Engineer: The target is a bacterial HicB family antitoxin from a type II toxin-antitoxin system, and the binder is an antibody Fv.

Target sequence: MKNYLEYKGYIGTVEFSAEDNCLFGKVIGINDLISFEAQEVSELKEVFEEAVNDCLESCKELGKQPSKTFR

Starting design: VH: QVQLVQSGAEVKKPGASVKVSCKASGYTRYFPQLEWVRQAPRQGLEWMGEILIHEDEPRLNQKFKDRVTMTRDTSTSTVYMELSSLRSEDTAVYYCARLFETYIINYWGQGTLVTVSS VL: DIVMTQTPLSLSVTPGQPASISCRSSQSLLNSDGIILLYWYLHKPGQPPQLLIYEGSNRVSGVPDRFSGSGSGTDFTLKISRVEAEDVGVYYCMQTLQRPLTFGGGTKVEIK

Folding the sequences together gives this model.
């Protein structure tokens, strides 16, 4: 079982929040900080991918090259 | 495309509280880091604090830390900033904004005018 | 806290003339990756602030090339090579090196 998600060169953490009773994660990359959450692992993956795609679109709107992390 | 939609203008008495909402349209299942910034009439911009989802406490400007609460409702993709013990100098336009790439604020809500009058 | 000092407080500019706005920080805004964490915003009445320049000198896509940012260390400048009517508003510098995030006091640009 992986303890992280990977999409388009970004890494997403996978954690459980007892307080909010959900799965959550953070996008890990140079200088990018986005949180995502879901009730199920399959949903968490989808939400992580949406967050990454939003980051890429925001970079395009700025005219900035996106940061990426590979493992 | 990110849109941040804030609640409408409010008029409050000194000593009351105000709770401003910021809905992250297009973020129904995830949240960017959000900042709160205000501008009083004829004054500059002032950072109030920021909120992340899960694990992290909101980071608050020391000036406001005893009067500001920042919360979220994940079911509606909405964050809230509540300012208590209002004073006339708290009259301002309050903005929520998205922090991007850890360092860049490039998307802003439309602003919420809060008027504190006796 | 990092203090951001902006000058002048206001400018009254004939259309087509240049404008120059200075911002000084109380400490270096260079982070450990060599990035200058200094930003320029334009705030027009009735609108939220608009980001013009990010990380010292990078123009946001779609911002006219008459806007340029420069500087290093603690001294930064926003230049408008030829001021147009749409450039009217209050300009702010801002740093994201440390919390609290801090803004300069603003420079109001008006057309004569």
């Amino acid at each position: 079982m992986k303890n992280y998600l990977e999409y388009k060169g970004y890494i997403g953490t996978v954690e459980f929040s007892a307080e909010d009773n959900c799965l959550f994660g953070k996008v890990i990359g140079i200088n990018d900080l986005i949180s995502f959450e879901a009730q199920e692992v399959s949903e968490l993956k989808e939400v992580f991918e949406e967050a990454v795609n939003d980051c890429l679109e925001s970079c395009k709107e700025l005219g900035k090259q996106p940061s990426k992390t590979f493992r | 495309q990110v849109q941040l939609v804030q609640s409408g203008a409010e008029v409050k008495k000194p000593g009351a509280s105000v709770k401003v909402s910021c809905k992250a349209s297009g973020y129904t299942r995830y949240f960017p880091q959000l900042e709160w910034v205000r501008q009083a009439p004829r004054q500059g911009l002032e950072w109030m604090g920021e909120i992340l989802i899960h694990e992290d406490e909101p980071r608050l400007n020391q000036k406001f830390k005893d009067r500001v609460t920042m919360t979220r409702d994940t079911s509606t993709s909405t964050v809230y900033m509540e300012l208590s013990s209002l004073r006339s100098e708290d009259t301002a336009v309050y903005y929520c904004a998205r922090l991007f790439e850890t360092y860049i604020i490039n998307y802003w809500g439309q602003g919420t005018l809060v008027t504190v009058s006796s | 806290d990092i203090v951001m000092t902006q000058t002048p407080l206001s400018l009254s500019v004939t259309p087509g003339q240049p404008a120059s706005i200075s911002c000084r920080s109380s400490q270096s805004l260079l982070n450990s990756d060599g990035i200058i964490l200094l930003y320029w915003y334009l705030h027009k009445p009735g609108q939220p602030p608009q980001l013009l320049i990010y990380e010292g000198s990078n123009r946001v896509s779609g911002v006219p090339d008459r806007f340029s940012g420069s500087g290093s260390g603690t001294d930064f400048t926003l230049k408008i090579s030829r001021v147009e009517a749409e450039d009217v508003g209050v300009y702010y510098c801002m740093q994201t090196l440390q919390r609290p995030l801090t803004f300069g006091g603003g420079t109001k640009v008006e057309i004569k």

How does the antibody sit?

Analyst: All structures and binding outcomes here are computed, not measured. Binder residues carry VH or VL, the rest are the target's, and numbering is sequential along each chain.

In CDR-H1, VH Tyr30 lies between strand residue Phe36 and the helix bearing Val47, Ala51 and Asp54, while VH Phe31 pairs its backbone with Ser35. CDR-H2 covers Leu33 and nearby strands. In CDR-H3, VH Arg98 and VH Glu101 form salt bridges with Asp54 and Lys64 respectively. VL meets Leu62 and Lys64.

Engineer: Does VH isoleucine 104 to valine weaken the interaction?

Analyst: No, the predicted interaction is essentially unaffected. This CDR-H3 isoleucine rests against Leu62 and Lys64, whereas the shorter valine only grazes Leu62, apparently at little cost. The starting design stays the current lead, since only improvements carry forward.

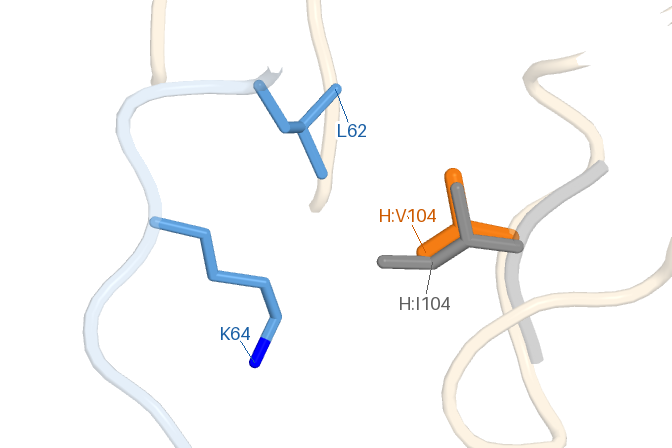
VH isoleucine 104 to valine beside target Leu62 and Lys64, with the old side chain gray, the new one orange and target residues blue. In every panel, a dashed line is a polar contact in that particular model; the text counts only contacts that most of the models share.

Engineer: Is the VH aspartate 56 to proline mutant a stronger or weaker binder than the current lead?

Analyst: Neither, it is predicted to be about on par. The CDR-H2 aspartate only brushes Lys26, and proline makes no lasting contact. Losses elsewhere, including the VH Phe31 backbone bond to Ser35, bring no evident penalty.

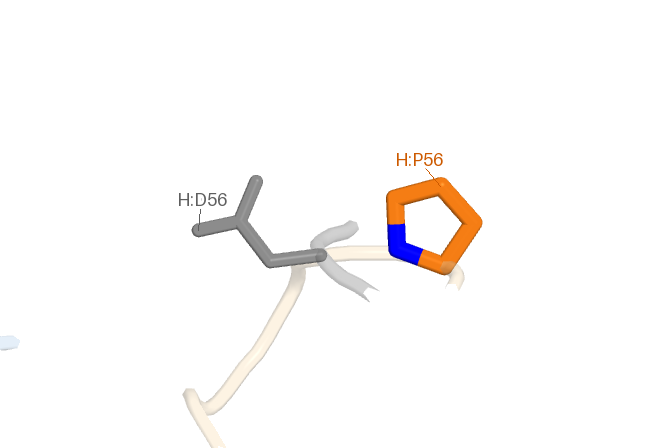
VH aspartate 56 to proline, with the old binder laid onto the new pose and no target residue close enough to draw.

Engineer: True or false: VH histidine 54 to methionine strengthens binding.

Analyst: False; modelled binding is essentially unchanged. Histidine hydrogen-bonds to Asp20 and Glu37. Methionine lies against those residues and Phe24 and adds a backbone bond to Ser35, which may be an even trade.

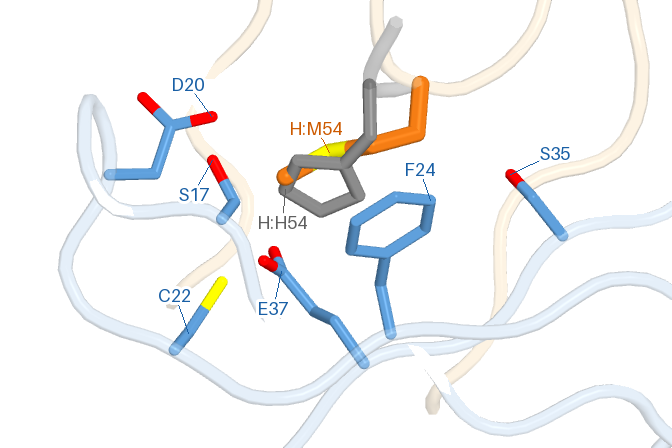
VH histidine 54 to methionine near target Asp20, Phe24, Ser35 and Glu37.

Engineer: What is the expected outcome of VH tyrosine 30 to histidine?

Analyst: Likely comparable to the current lead. Histidine gives up Val47 and Glu50 but keeps Phe36, Ala51 and Asp54, reaches Ile34 and hydrogen-bonds to Asp54. A smaller polar ring seems able to occupy this groove.

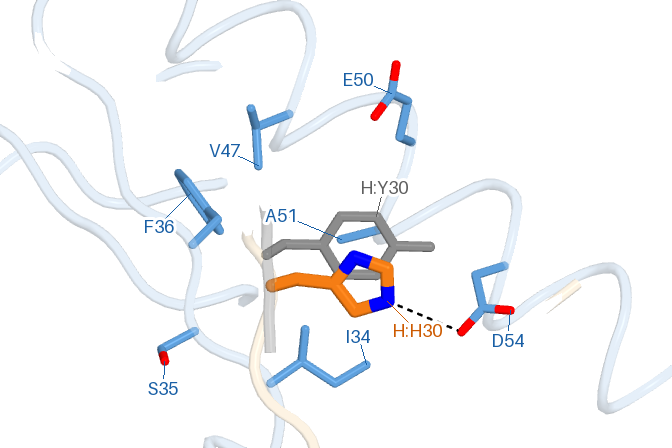
VH tyrosine 30 to histidine among target Ile34, Phe36, Ala51 and Asp54.

Engineer: Which way does affinity move with VH asparagine 106 to tryptophan?

Analyst: Nowhere; predicted affinity stays put. Asparagine touches Leu62 from CDR-H3, and the broad indole extends to Ser58 and Glu61. VH Arg98 loses its hydrogen bond to Ser58, perhaps offsetting the added surface.

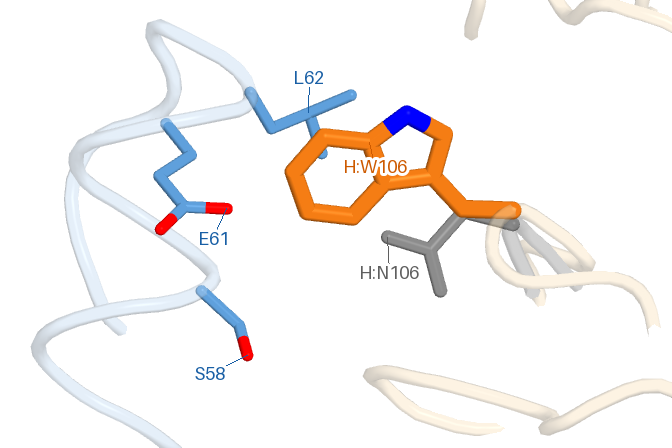
VH asparagine 106 to tryptophan with target Ser58, Glu61 and Leu62.

Engineer: Does VH isoleucine 53 to leucine weaken the interaction?

Analyst: No, the computed interaction is much the same. Both of these similarly sized hydrophobic residues sit against Ser35. Leucine adds a backbone hydrogen bond there, while framework VH Thr74 loses its bond to Glu37.

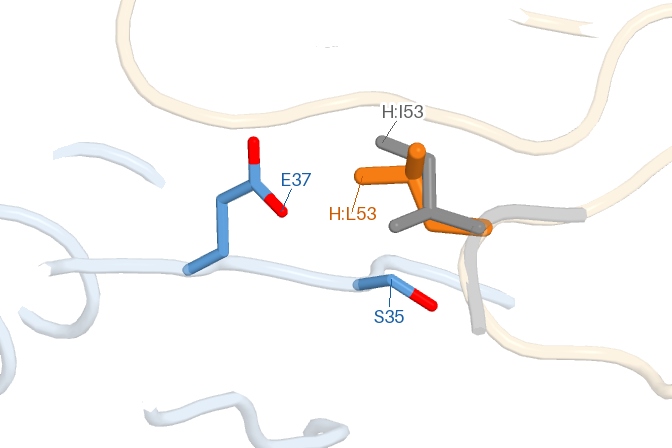
VH isoleucine 53 to leucine beside target Ser35 and Glu37.

Engineer: Is VH glutamate 55 to arginine stronger or weaker?

Analyst: Neither, the prediction is about level. The CDR-H2 glutamate contacts Phe24 and forms a salt bridge with Lys26, but lies near the like-charged Glu15. Arginine hydrogen-bonds to Ser17 instead. The lost attraction and the relieved repulsion may cancel.

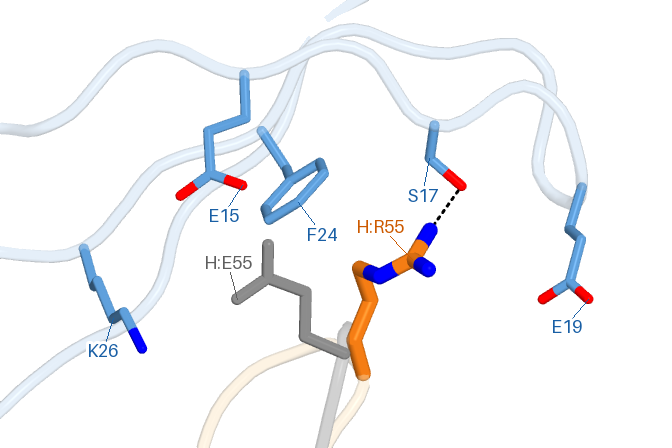
VH glutamate 55 to arginine near target Glu15, Ser17, Phe24 and Lys26.

Engineer: True or false: VL glutamate 55 to aspartate strengthens binding.

Analyst: False; expected binding hardly changes. Either acid at this CDR-L2 position only skims Lys64, so shortening the side chain preserves the charge and disturbs little.

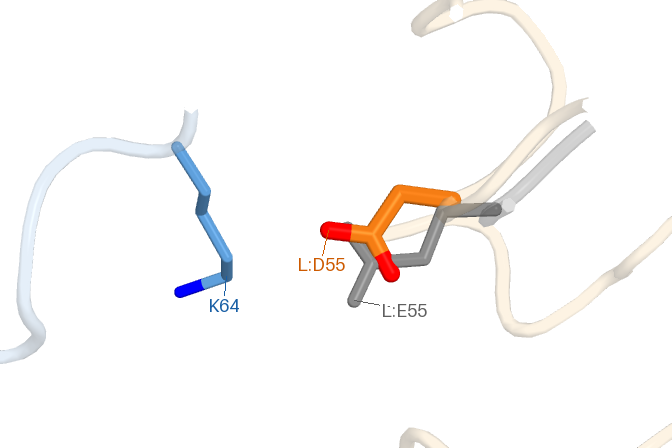
VL glutamate 55 to aspartate beside target Lys64.

Engineer: What should we expect from VH proline 32 to tyrosine?

Analyst: Binding is predicted to improve, and this mutant becomes the current lead. Proline has no stable target contact, while tyrosine lightly touches Leu33 and Ile34. VH Tyr107 gains contact with Ser58, but VH Thr74 leaves Glu37 and VH Arg98 loses its Ser58 bond. These contacts don't clearly explain the gain; replacing proline may let CDR-H1 settle differently.

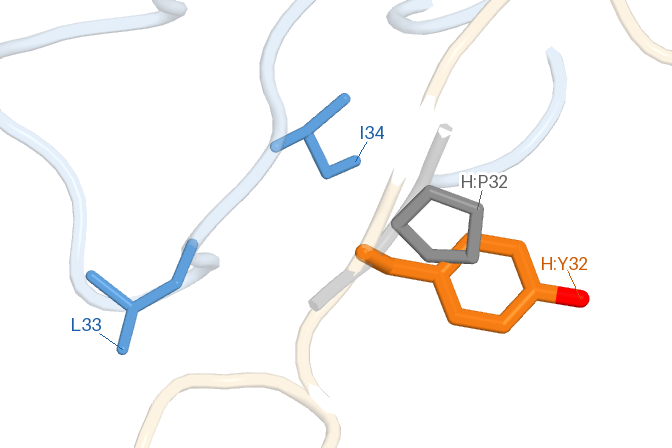
VH proline 32 to tyrosine with target Leu33 and Ile34.

Engineer: Which direction does affinity take with VH isoleucine 53 to proline?

Analyst: Upward, in the prediction, so the mutation carries forward. In the lead bearing VH Tyr32, isoleucine contacts Lys26, Leu33, Ile34 and Ser35, whereas proline keeps only Leu33. Added contact cannot be the explanation. Since leucine makes no difference in the earlier background, proline's restricted backbone may be what suits this part of CDR-H2.

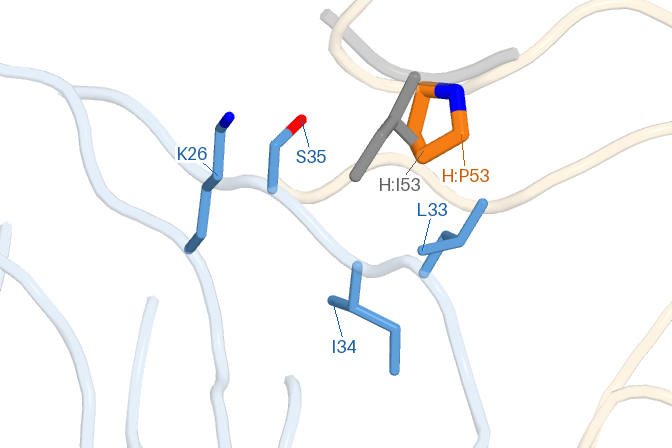
VH isoleucine 53 to proline near target Lys26, Leu33, Ile34 and Ser35.

Engineer: Does VH glutamate 101 to isoleucine weaken the interaction?

Analyst: Yes, it weakens the modelled interaction, and glutamate stays. Isoleucine retains the backbone bond to Asp32 and the contacts with Cys59 and Lys64, but loses the Lys64 salt bridge and the Ser67 hydrogen bond. Those polar interactions seem worth more than relief from the nearby negative charge of Asp32.

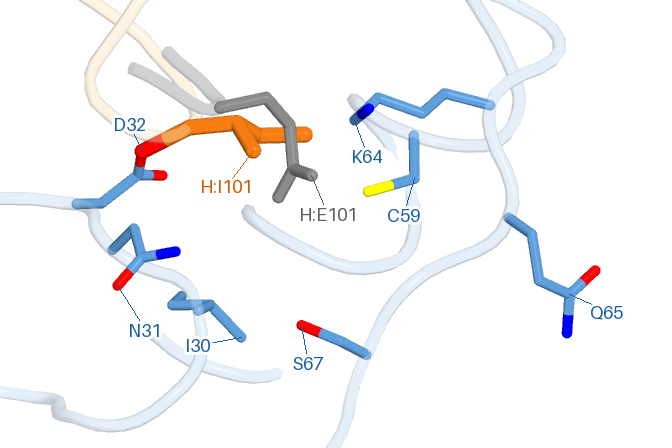
VH glutamate 101 to isoleucine among target Asp32, Cys59, Lys64 and Ser67.

Engineer: Is the VH arginine 98 to histidine mutant stronger or weaker?

Analyst: Far weaker, by prediction, so it is dropped. Arginine reaches from the base of CDR-H3 to pair with Asp54. Histidine, shorter and mostly uncharged, holds no target contact. VH Glu101 also loses its backbone bond to Asp32 and its contact with Cys59, suggesting that arginine helps position the loop. New CDR-H1 contacts with Leu33 and Ile34 do not compensate.

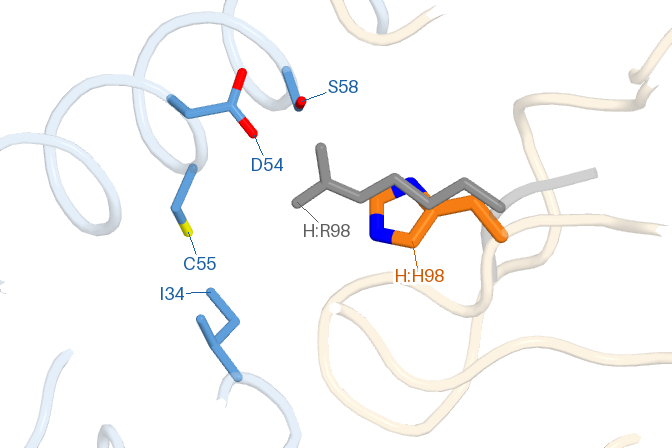
VH arginine 98 to histidine with target Ile34, Asp54, Cys55 and Ser58.

Engineer: True or false: VH tyrosine 30 to asparagine strengthens binding.

Analyst: False; computed binding gets weaker, and tyrosine stays. Here tyrosine spans Phe36, Val47, Glu50, Ala51 and Asp54, hydrogen-bonding to the last. Asparagine reaches only Ala51, although VH Tyr32 picks up a bond to Asp54. With histidine tolerated earlier, the groove appears to need a ring's bulk.

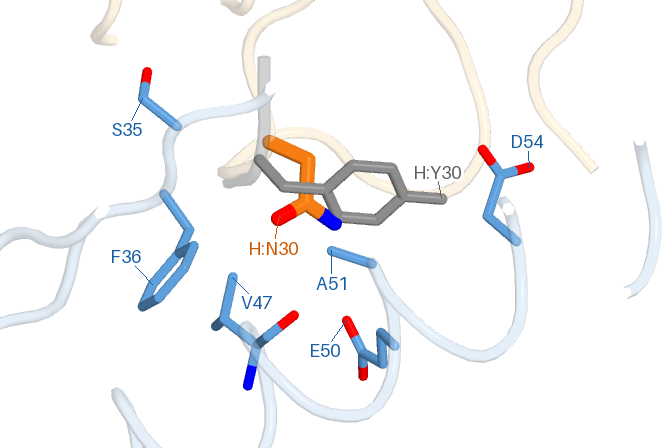
VH tyrosine 30 to asparagine among target Phe36, Val47, Glu50, Ala51 and Asp54.

Engineer: What is the expected result of VH glutamine 33 to methionine?

Analyst: Likely comparable to the current lead. The CDR-H1 glutamine just grazes Leu33. Methionine makes fuller hydrophobic contact with it, and VH Thr74 regains its bond to Glu37, yet no clear advantage follows.

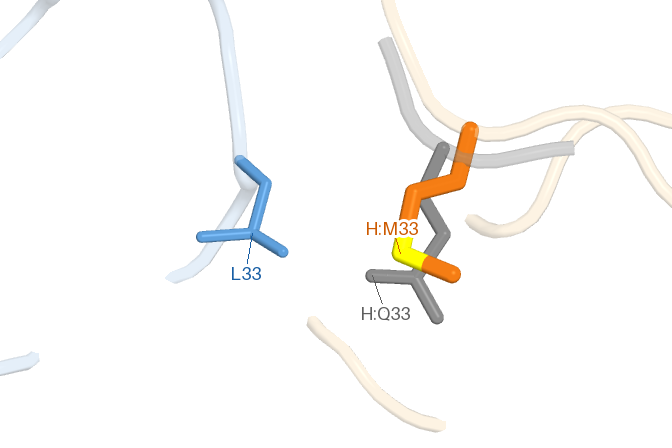
VH glutamine 33 to methionine beside target Leu33.

Engineer: Where does affinity go with VL serine 61 to glutamate?

Analyst: Predicted affinity stays where it is. Both residues make the same backbone-to-backbone hydrogen bond with Leu62, which probably explains why the side chain swap matters little.

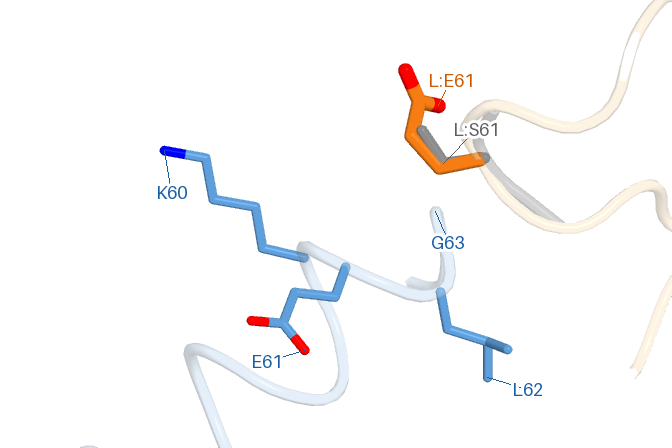
VL serine 61 to glutamate near target Lys60, Glu61, Leu62 and Gly63.

Engineer: Does VH arginine 29 to lysine weaken the interaction?

Analyst: No, it is essentially unaffected in the prediction. Lysine keeps this CDR-H1 position's backbone bond to Glu37 and its contact with Val47, but drops the salt bridge to Glu43. That bridge may be dispensable, or balanced by VH Glu101 bonding to Asn31 and VH Asn106 meeting Leu62.

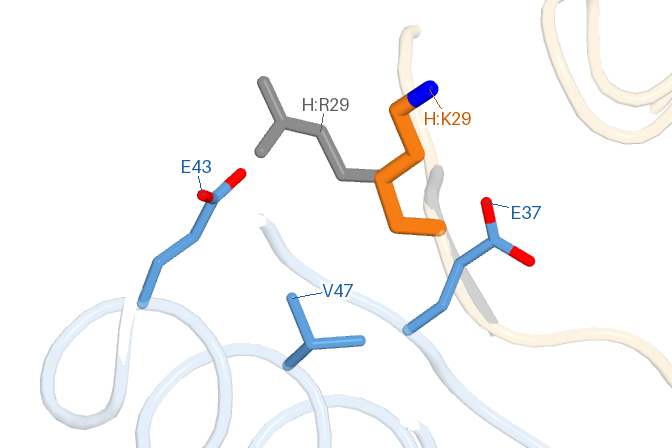
VH arginine 29 to lysine with target Glu37, Glu43 and Val47.

Engineer: Is VL tyrosine 54 to arginine stronger or weaker than the current lead?

Analyst: Stronger, as modelled, and it becomes the current lead. The framework tyrosine leans on Leu62 and Lys64 and hydrogen-bonds to the Gly63 backbone. Arginine stays against Lys64 and bonds to the backbones of both Leu62 and Gly63. Its positive guanidinium plausibly suits the carbonyls exposed where the helix ends. CDR-H3 contacts shift too: VH Phe100 gains Cys55 and VH Thr102 bonds to Asn31, while VH Glu101 loses Cys59 and Ser67.

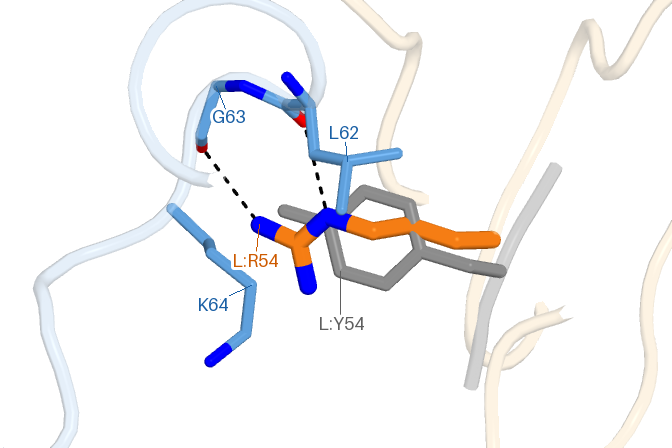
VL tyrosine 54 to arginine beside target Leu62, Gly63 and Lys64.

Engineer: True or false: VH glutamate 101 to glycine strengthens binding.

Analyst: False; predicted binding gets far weaker, and the current lead stands. Glycine loses the Lys64 salt bridge along with the backbone bond and packing at Asp32, leaving faint contact with Ile30 and Asn31. Isoleucine keeps that backbone bond and suffers less, so both charge and a side chain that steadies the loop probably matter.

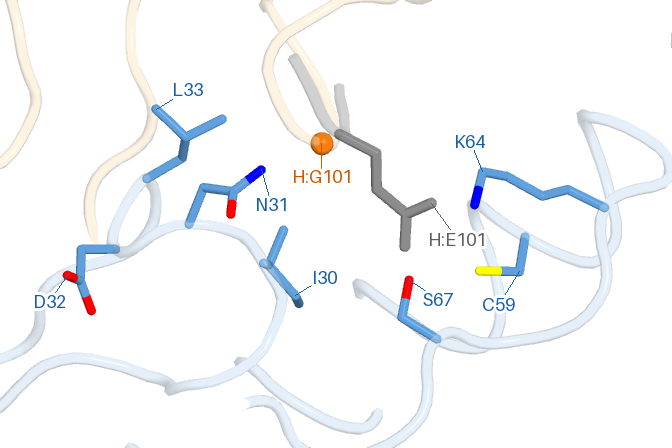
VH glutamate 101 to glycine near target Ile30, Asn31, Asp32 and Lys64.

Engineer: Which design is best overall?

Analyst: The one combining VH proline 32 to tyrosine, VH isoleucine 53 to proline and VL tyrosine 54 to arginine. It is predicted to bind far better than the start, with a confidently modelled interface.

Final design: VH: QVQLVQSGAEVKKPGASVKVSCKASGYTRYFYQLEWVRQAPRQGLEWMGEILPHEDEPRLNQKFKDRVTMTRDTSTSTVYMELSSLRSEDTAVYYCARLFETYIINYWGQGTLVTVSS VL: DIVMTQTPLSLSVTPGQPASISCRSSQSLLNSDGIILLYWYLHKPGQPPQLLIREGSNRVSGVPDRFSGSGSGTDFTLKISRVEAEDVGVYYCMQTLQRPLTFGGGTKVEIK

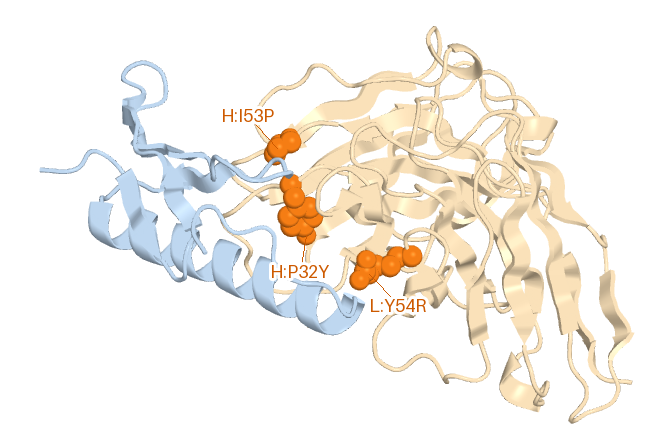
The whole final complex, with the target pale blue, the binder pale orange and side chains that differ from the start as orange spheres.

Engineer: What does this target want from a binder?

Analyst: The predictions favor a long positive side chain at VH 98 for Asp54, an acid at VH 101 for Lys64, and an aromatic ring at VH 30 between Phe36 and the helix. Around these, VH Phe31 pairs with the Ser35 backbone, and hydrophobic VH Phe100, VH Ile104 and VL Val60 surround Leu62. They also favor arginine at VL 54 for the backbone at the helix end and, for less certain reasons, tyrosine at VH 32 and proline at VH 53.

Conservative swaps at VH 29, VH 104 and VL 55 make little predicted difference, as does extra packing at VH 33 or VH 106. The changes to avoid are those that break the salt bridges to Asp54 or Lys64, put glycine at VH 101, or replace the VH 30 ring with a small polar side chain.